The target is the ribonuclease P protein component from a Deltaproteobacteria bacterium.

Target sequence: MGESKKKIPMDFPKERRIRLPGEFRRVMRGGTAFQAEDLLILARTNSKGMARLGISIRRKVCGAVCRNRLKRLIREAFRTEAGLRVLPLDVVVVVRRAGTHLGFREIRAALEAFRRNQEGKLCAG

Starting binder sequence: SLFEKIEKDLKEGGFFETFPPSTSDELIKEIVDFIKSKGYEDNTFVHRLENGSTVVMALKDENRQ

Predicted complex (target, then binder):
């Protein structure tokens, strides 16, 4: 059994986060959608030269403690997906529902599937 | 009913649903117009998935992290 991966503050600075409402909406409106079981992943190319992450979790999905846990898991999965981090994509993860089985493994698998899907599209451009 | 469920979800802070490929474009438009009329004009989003399903979302700014 391994230890939980520790947070690495410098690997997820403010520049790696989609913070402005307008930037968030641009991805939501004009991005390409990739459906996973409990997540929808949207992405749009950016001019930042690196991947950035936004997260949307409706209050209906779960309580505040649960939402904070999911945010931490999503950020860690994103941070550790090396192939995704180097792509010039703004990525928004929308949590559809918490489910009884939505955890780190499921989130990581969804991001990996998304990354492979996106690599073909970016190379074609 | 569908619209009653949509309105309930909107009052609870947002809406997220995936509609099957058989759902008409006319119905999707009607749903989107309804959601926008309830204060989500700038926060209603629609995406067609590769399998033909349509995702409709209404997300408040407070849902962002």
């Amino acid at each position: 059994m391994g230890e939980s991966k520790k947070k690495i503050p410098m690997d997820f600075p403010k520049e790696r986060r989609i913070r402005l409402p307008g930037e968030f909406r641009r991805v939501m409106r004009g991005g390409t959608a990739f459906q996973a079981e409990d997540l929808l992943i949207l992405a749009r190319t950016n001019s930042k030269g690196m991947a950035r992450l936004g997260i949307s979790i409706r209050r209906k999905v779960c309580g505040a403690v649960c939402r904070n846990r999911l945010k931490r898991l999503i950020r860690e999965a994103f941070r550790t997906e090396a192939g995704l981090r180097v792509l010039p994509l703004d990525v928004v993860v929308v949590v559809r529902r918490a489910g009884t089985h939505l955890g780190f493994r499921e989130i990581r698998a969804a991001l990996e599937a998304f990354r492979r899907n996106q690599e073909g599209k970016l190379c074609a451009g | 009913s569908l619209f009653e469920k949509i309105e309930k979800d909107l009052k609870e802070g947002g809406f997220f649903e995936t509609f099957p490929p058989s759902t008409s474009d006319e119905l999707i438009k009607e749903i989107v117009d309804f959601i926008k009329s309830k204060g989500y004009e700038d926060n209603t989003f629609v995406h067609r998935l590769e399998n033909g399903s349509t995702v409709v979302m209404a997300l408040k700014d407070e849902n962002r992290q």

All structures and binding effects described here are computed predictions, not measurements.

## Variant 1: positions 9 and 42

The binder's edits are D to E at position 9, in the first helix, and D to Q at position 42, in a loop. D9 forms a salt bridge with the target's K60, and D42 a backbone hydrogen bond to its R29. The predicted effect is neutral, and the starting design is retained. Both contacts persist, probably because glutamate keeps the charge and a backbone bond depends little on the side chain.

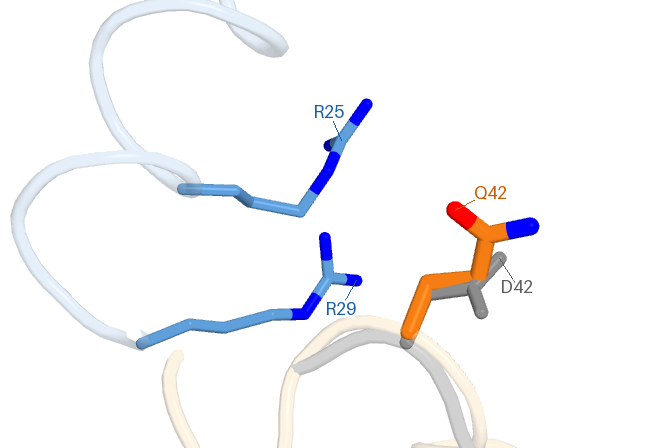
D to Q at position 42 near target R25 and R29, with the old side chain gray, the new one orange and target residues blue. The close-ups each come from a single predicted structure, whose polar contacts are dashed; a bond that most other predictions lack is treated as absent in the text.

## Variant 2: positions 49 and 64

This variant changes L to I at position 49, in the second strand, and R to S at position 64, in the C-terminal loop. L49 rests against target Q35, and R64 against target P21 and F24. The predicted effect is negative. I49 still meets Q35, but S64 finds no lasting partner. Leaving that nonpolar patch uncovered may outweigh a new hydrogen bond from binder T18 to target R96.

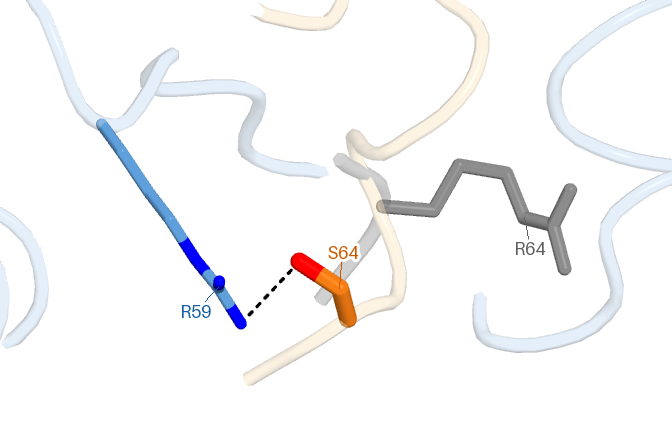
R to S at position 64 near target R59, with the old binder laid onto the new pose.

## Variant 3: positions 47 and 57

The edits are H to L at position 47 and M to L at position 57, in the second and third strands. H47 hydrogen-bonds to the target backbone at M28 and G31 and touches A33 and L42, while M57 lies against target M28, L40 and V94. Together they have a negative predicted effect. L47 keeps the nonpolar contacts but cannot make the hydrogen bonds, and L57 no longer reaches L40. Either loss could be responsible.

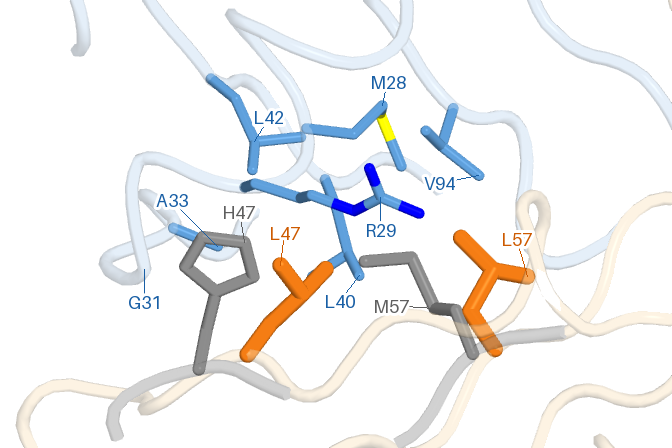
H to L at position 47 and M to L at position 57, with target M28, G31, A33, L40, L42 and V94.

## Variant 4: positions 42 and 64

Two loop residues change: D to E at position 42 and R to F at position 64. D42 bonds through the backbone to target R29, and R64 covers target P21 and F24. The predicted effect is positive, making this the best design so far. The longer E42 adds a salt bridge to R29, while F64 keeps both neighbors and also reaches target S56. Elsewhere, binder N43 gains a hydrogen bond to target R25. An aromatic ring plausibly suits the P21 and F24 patch better than arginine, though both edits may contribute.

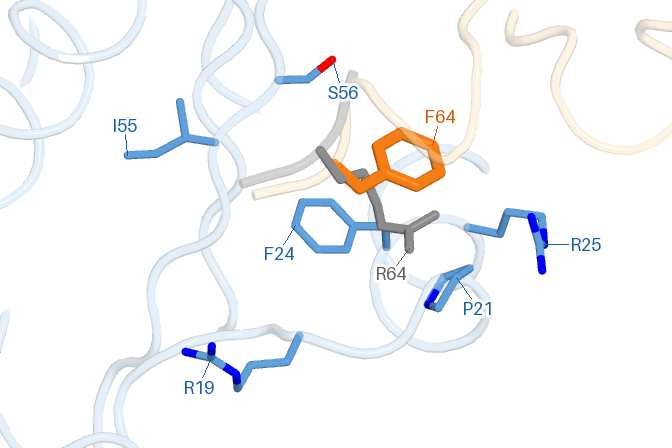
R to F at position 64, with target P21, F24 and S56.

## Variant 5: positions 14 and 45

Here the edits are G to W at position 14, in a loop, and F to H at position 45, in the second strand. G14 only grazes target R58, whereas F45 lies across target R25, M28 and R29. The predicted effect is strongly negative. W14 spreads over target S56, I57, R58, V94 and V95, but H45 retains only M28, and binder E42 and N43 lose their salt bridge and hydrogen bond, respectively. The bulky tryptophan may displace the binder, or the smaller, more polar histidine may fit poorly.

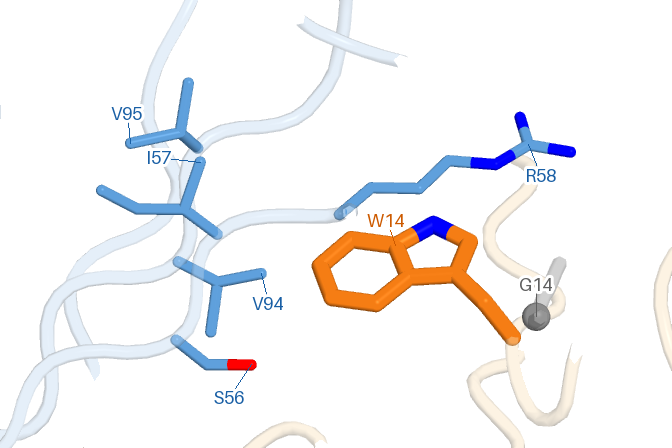
G to W at position 14, with target S56, I57, R58, V94 and V95.

## Variant 6: positions 49 and 59

This variant pairs L to H at position 49 with L to S at position 59, in the C-terminal loop. L49 touches target Q35, and L59 sits against target M28 and R58. The predicted effect is negative. Although H49 adds a hydrogen bond to Q35, S59 leaves both partners and merely brushes target S56. The polar gain probably fails to repay the lost hydrophobic packing.

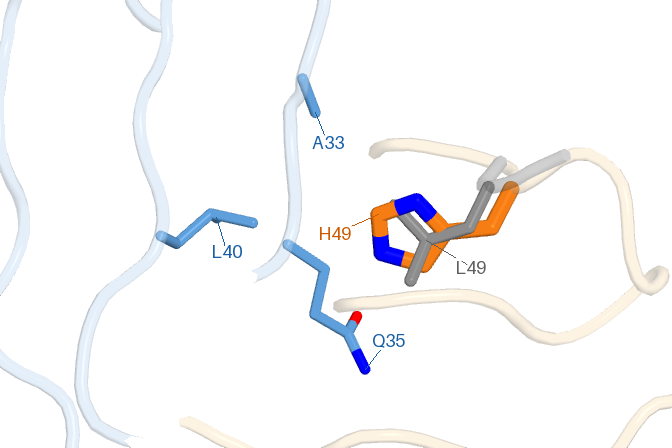
L to H at position 49, with target A33, Q35 and L40.

## Variant 7: positions 16 and 55

In the first and third strands, the edits are F to M at position 16 and V to K at position 55. F16 covers target L40, V94 and R96, while V55 lightly touches target Q35 and L40. The pair's predicted effect is negative. M16 keeps only R96. K55 hydrogen-bonds to Q35 and meets L40, but brings a positive charge close to R96. Reduced packing and charge repulsion are both plausible causes.

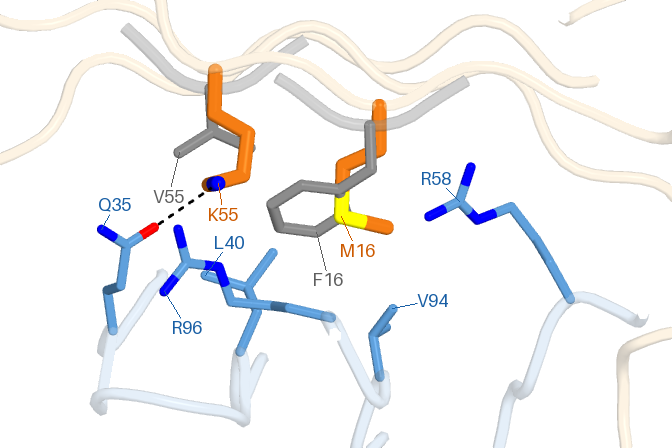
F to M at position 16 and V to K at position 55, with target Q35, L40, V94 and R96.

## Variant 8: positions 45 and 50

The binder receives F to L at position 45 and E to F at position 50, in a loop. F45 contacts target R25, M28 and R29, and E50 forms a salt bridge with target K121. A large negative effect is predicted. L45 loses R25, and F50 has no stable contact. Leucine lacks a flat face to lay against arginine, and phenylalanine cannot pair with lysine's charge, so both may cost something.

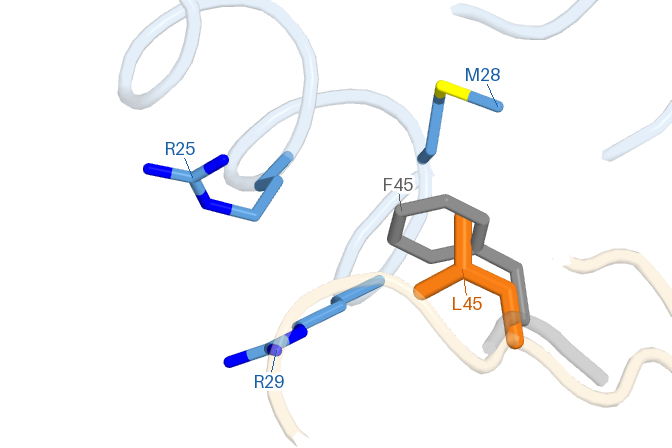
F to L at position 45, with target R25, M28 and R29.

## Variant 9: positions 47 and 64

The edits are H to L at position 47 and F to L at position 64. H47 bonds to the backbone of target M28 and touches A33 and L42, while F64 contacts target P21, F24 and S56. The predicted effect is strongly negative. L47 retains only L42, L64 loses S56, and binder N63 gives up its hydrogen bond to the backbone of target I57. Two separate parts of the interface appear to loosen together.

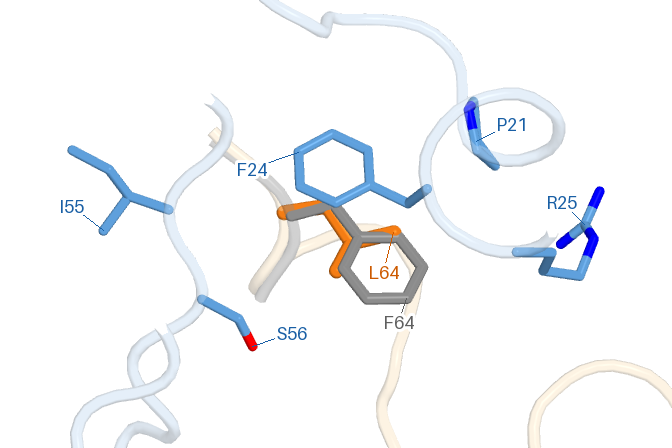
F to L at position 64, with target P21, F24 and S56.

## Variant 10: positions 16 and 64

This variant combines F to M at position 16 with F to L at position 64. F16 lies on target L40, V94 and R96, and F64 on target P21, F24 and S56. The predicted effect is negative. M16 keeps its partners this time, but L64 again misses S56, and neighboring N63 detaches from target I57. This points toward position 64, although methionine may also fill its site less well than a ring.

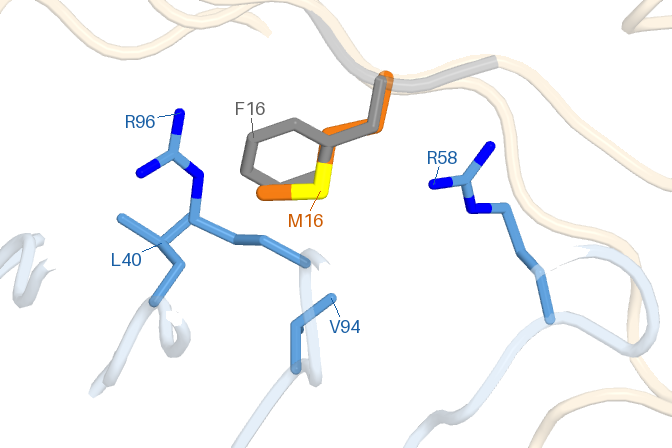
F to M at position 16, with target L40, V94 and R96.

## Variant 11: positions 12 and 15

The edits are E to D at position 12, in the first helix, and F to E at position 15, in the first strand. The old residues only skim target K60 and R58, respectively. The predicted effect is neutral, so the best design so far is unchanged. The replacements remain just as peripheral, which probably explains the tolerance.

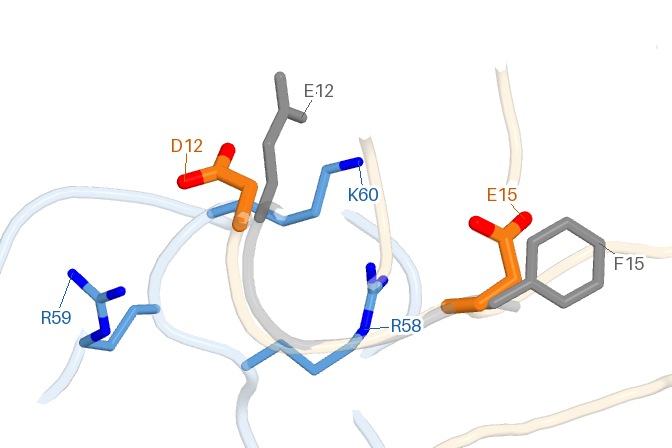
E to D at position 12 and F to E at position 15, with target R58, R59 and K60.

## Variant 12: positions 59 and 64

The C-terminal loop takes L to Y at position 59 and F to I at position 64. L59 contacts target M28 and R58, and F64 contacts target P21, F24 and S56. The predicted effect is large and negative. Y59 loses R58 and I64 loses S56, while binder M57 leaves target V94 and binder N63 leaves target I57. Shape seems to matter here as well as hydrophobicity.

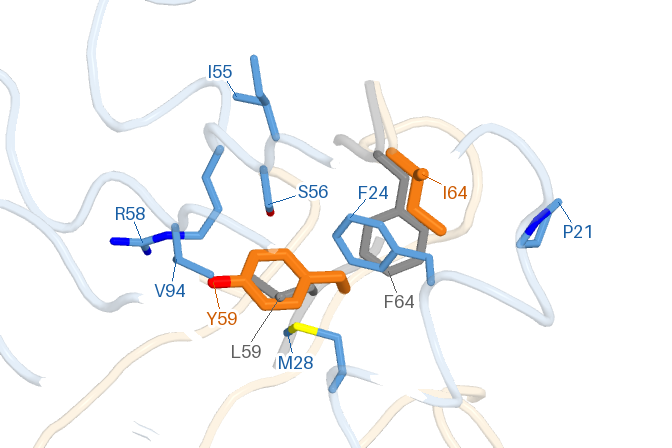
L to Y at position 59 and F to I at position 64, with target P21, F24, M28, S56 and R58.

## Variant 13: positions 13 and 61

Both edits fall in loops: G to S at position 13 and D to S at position 61. G13 hardly meets target R58, while D61 touches target P21 and forms a salt bridge with R25. The predicted effect is neutral, and neither edit is kept. S13 now contacts target R59 and K60, and S61 keeps P21 without the bridge. Either the bridge matters little or the new contacts offset its loss.

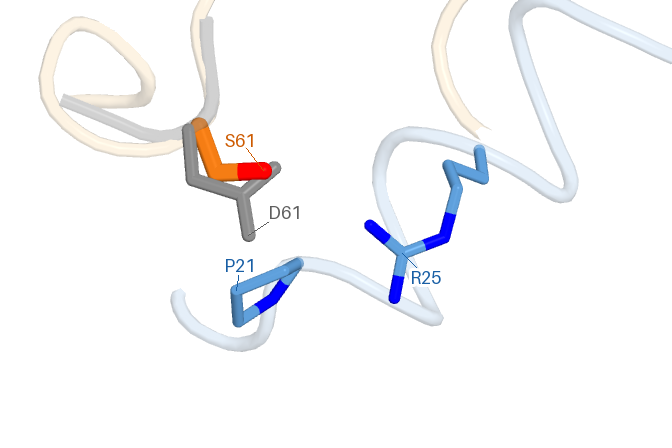
D to S at position 61, with target P21 and R25.

## Variant 14: positions 15 and 63

The edits are F to L at position 15 and N to D at position 63, in the C-terminal loop. F15 grazes target R58, and N63 rests on target I57 and hydrogen-bonds to its backbone. The predicted effect is positive, and this becomes the best design so far. L15 stays peripheral, while D63 remains against I57 and trades the hydrogen bond for a salt bridge with target R59. That charge pairing is the likelier source of the gain, though it is not tested alone.

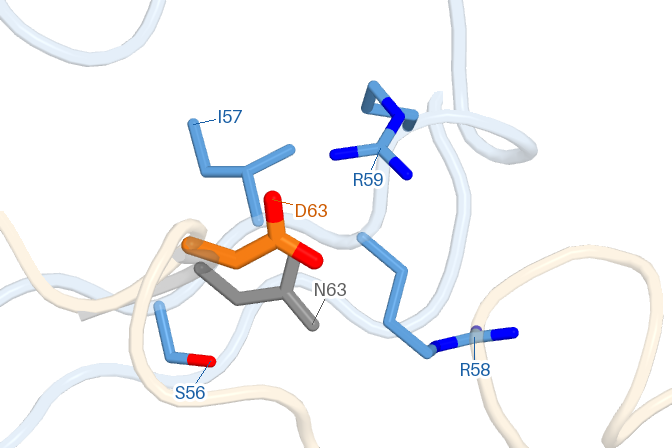
N to D at position 63, with target I57 and R59.

## Variant 15: positions 15 and 43

This variant changes L to E at position 15 and N to Y at position 43, in a loop. L15 makes slight contact with target R58, and N43 hydrogen-bonds to target R25. The predicted effect is negative. E15 remains marginal, and Y43 leans on R25 without the hydrogen bond. Binder L59, E62 and F64 also lose target M28, R59 and P21, respectively. Since glutamate at position 15 appears tolerated in variant 11, tyrosine is the likelier cause.

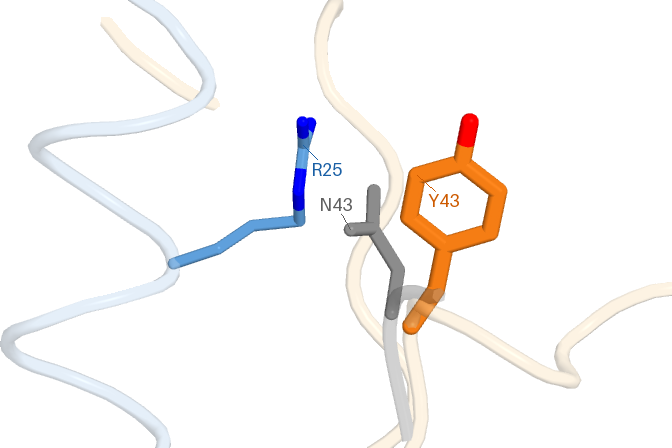
N to Y at position 43, with target R25.

## Variant 16: positions 13 and 61

The edits are G to Q at position 13 and D to F at position 61. G13 brushes target R58, and D61 touches target P21 and pairs with R25. The predicted effect is strongly negative. Q13 contacts target R59 and K60, bonding to the latter's backbone. F61 gives up the bridge and settles on P21 and F24, while binder F64 loses P21. Serine also lacks that bridge yet appears tolerated, so crowding of F64 is a better explanation, though Q13 may contribute.

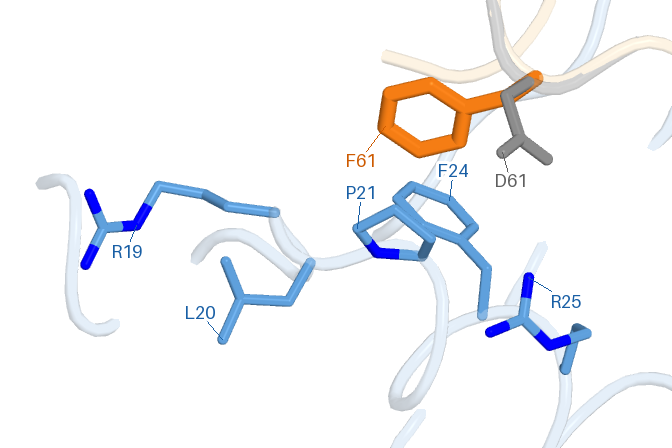
D to F at position 61, with target P21, F24 and R25.

## What the target wants from a binder

The best design overall is variant 14, which carries E42 and F64 from variant 4 together with L15 and D63. Its predicted effect relative to the start is strongly positive, and its interface is modelled with confidence.

Final binder sequence: SLFEKIEKDLKEGGLFETFPPSTSDELIKEIVDFIKSKGYEENTFVHRLENGSTVVMALKDEDFQ

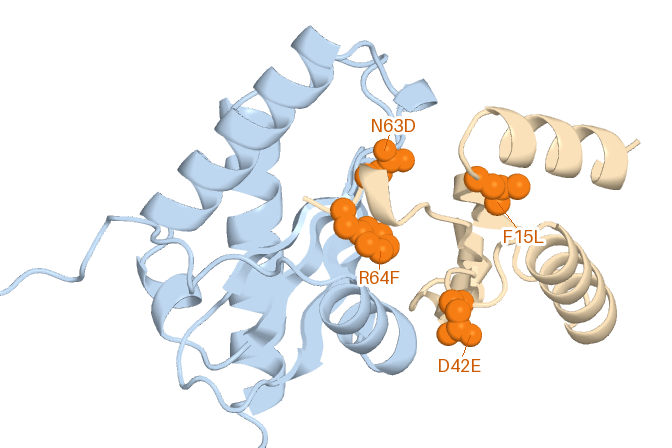
The final complex, with the target pale blue, the binder pale orange and side chains that differ from the start as orange spheres.

Because the edits come in pairs, preferences at single positions are inferences. The predictions favor phenylalanine at binder positions 16, 45 and 64, covering the target's L40 and V94, its R25 to R29 stretch, and its P21 and F24 patch, respectively. Binder M57 and L59 complete the hydrophobic packing, while H47 and N43 supply hydrogen bonds to the target's M28 backbone and R25.

Around this core, the predictions favor acidic residues facing the target's basic ones: E42 with R29, D63 with R59, and E50 with K121. Binder positions 9, 12 and 15 appear more permissive. They disfavor replacing the interface phenylalanines with smaller side chains, removing the hydrogen bonding at position 47, adding bulky rings at positions 14, 43, 59 or 61, and placing a positive charge near target R96.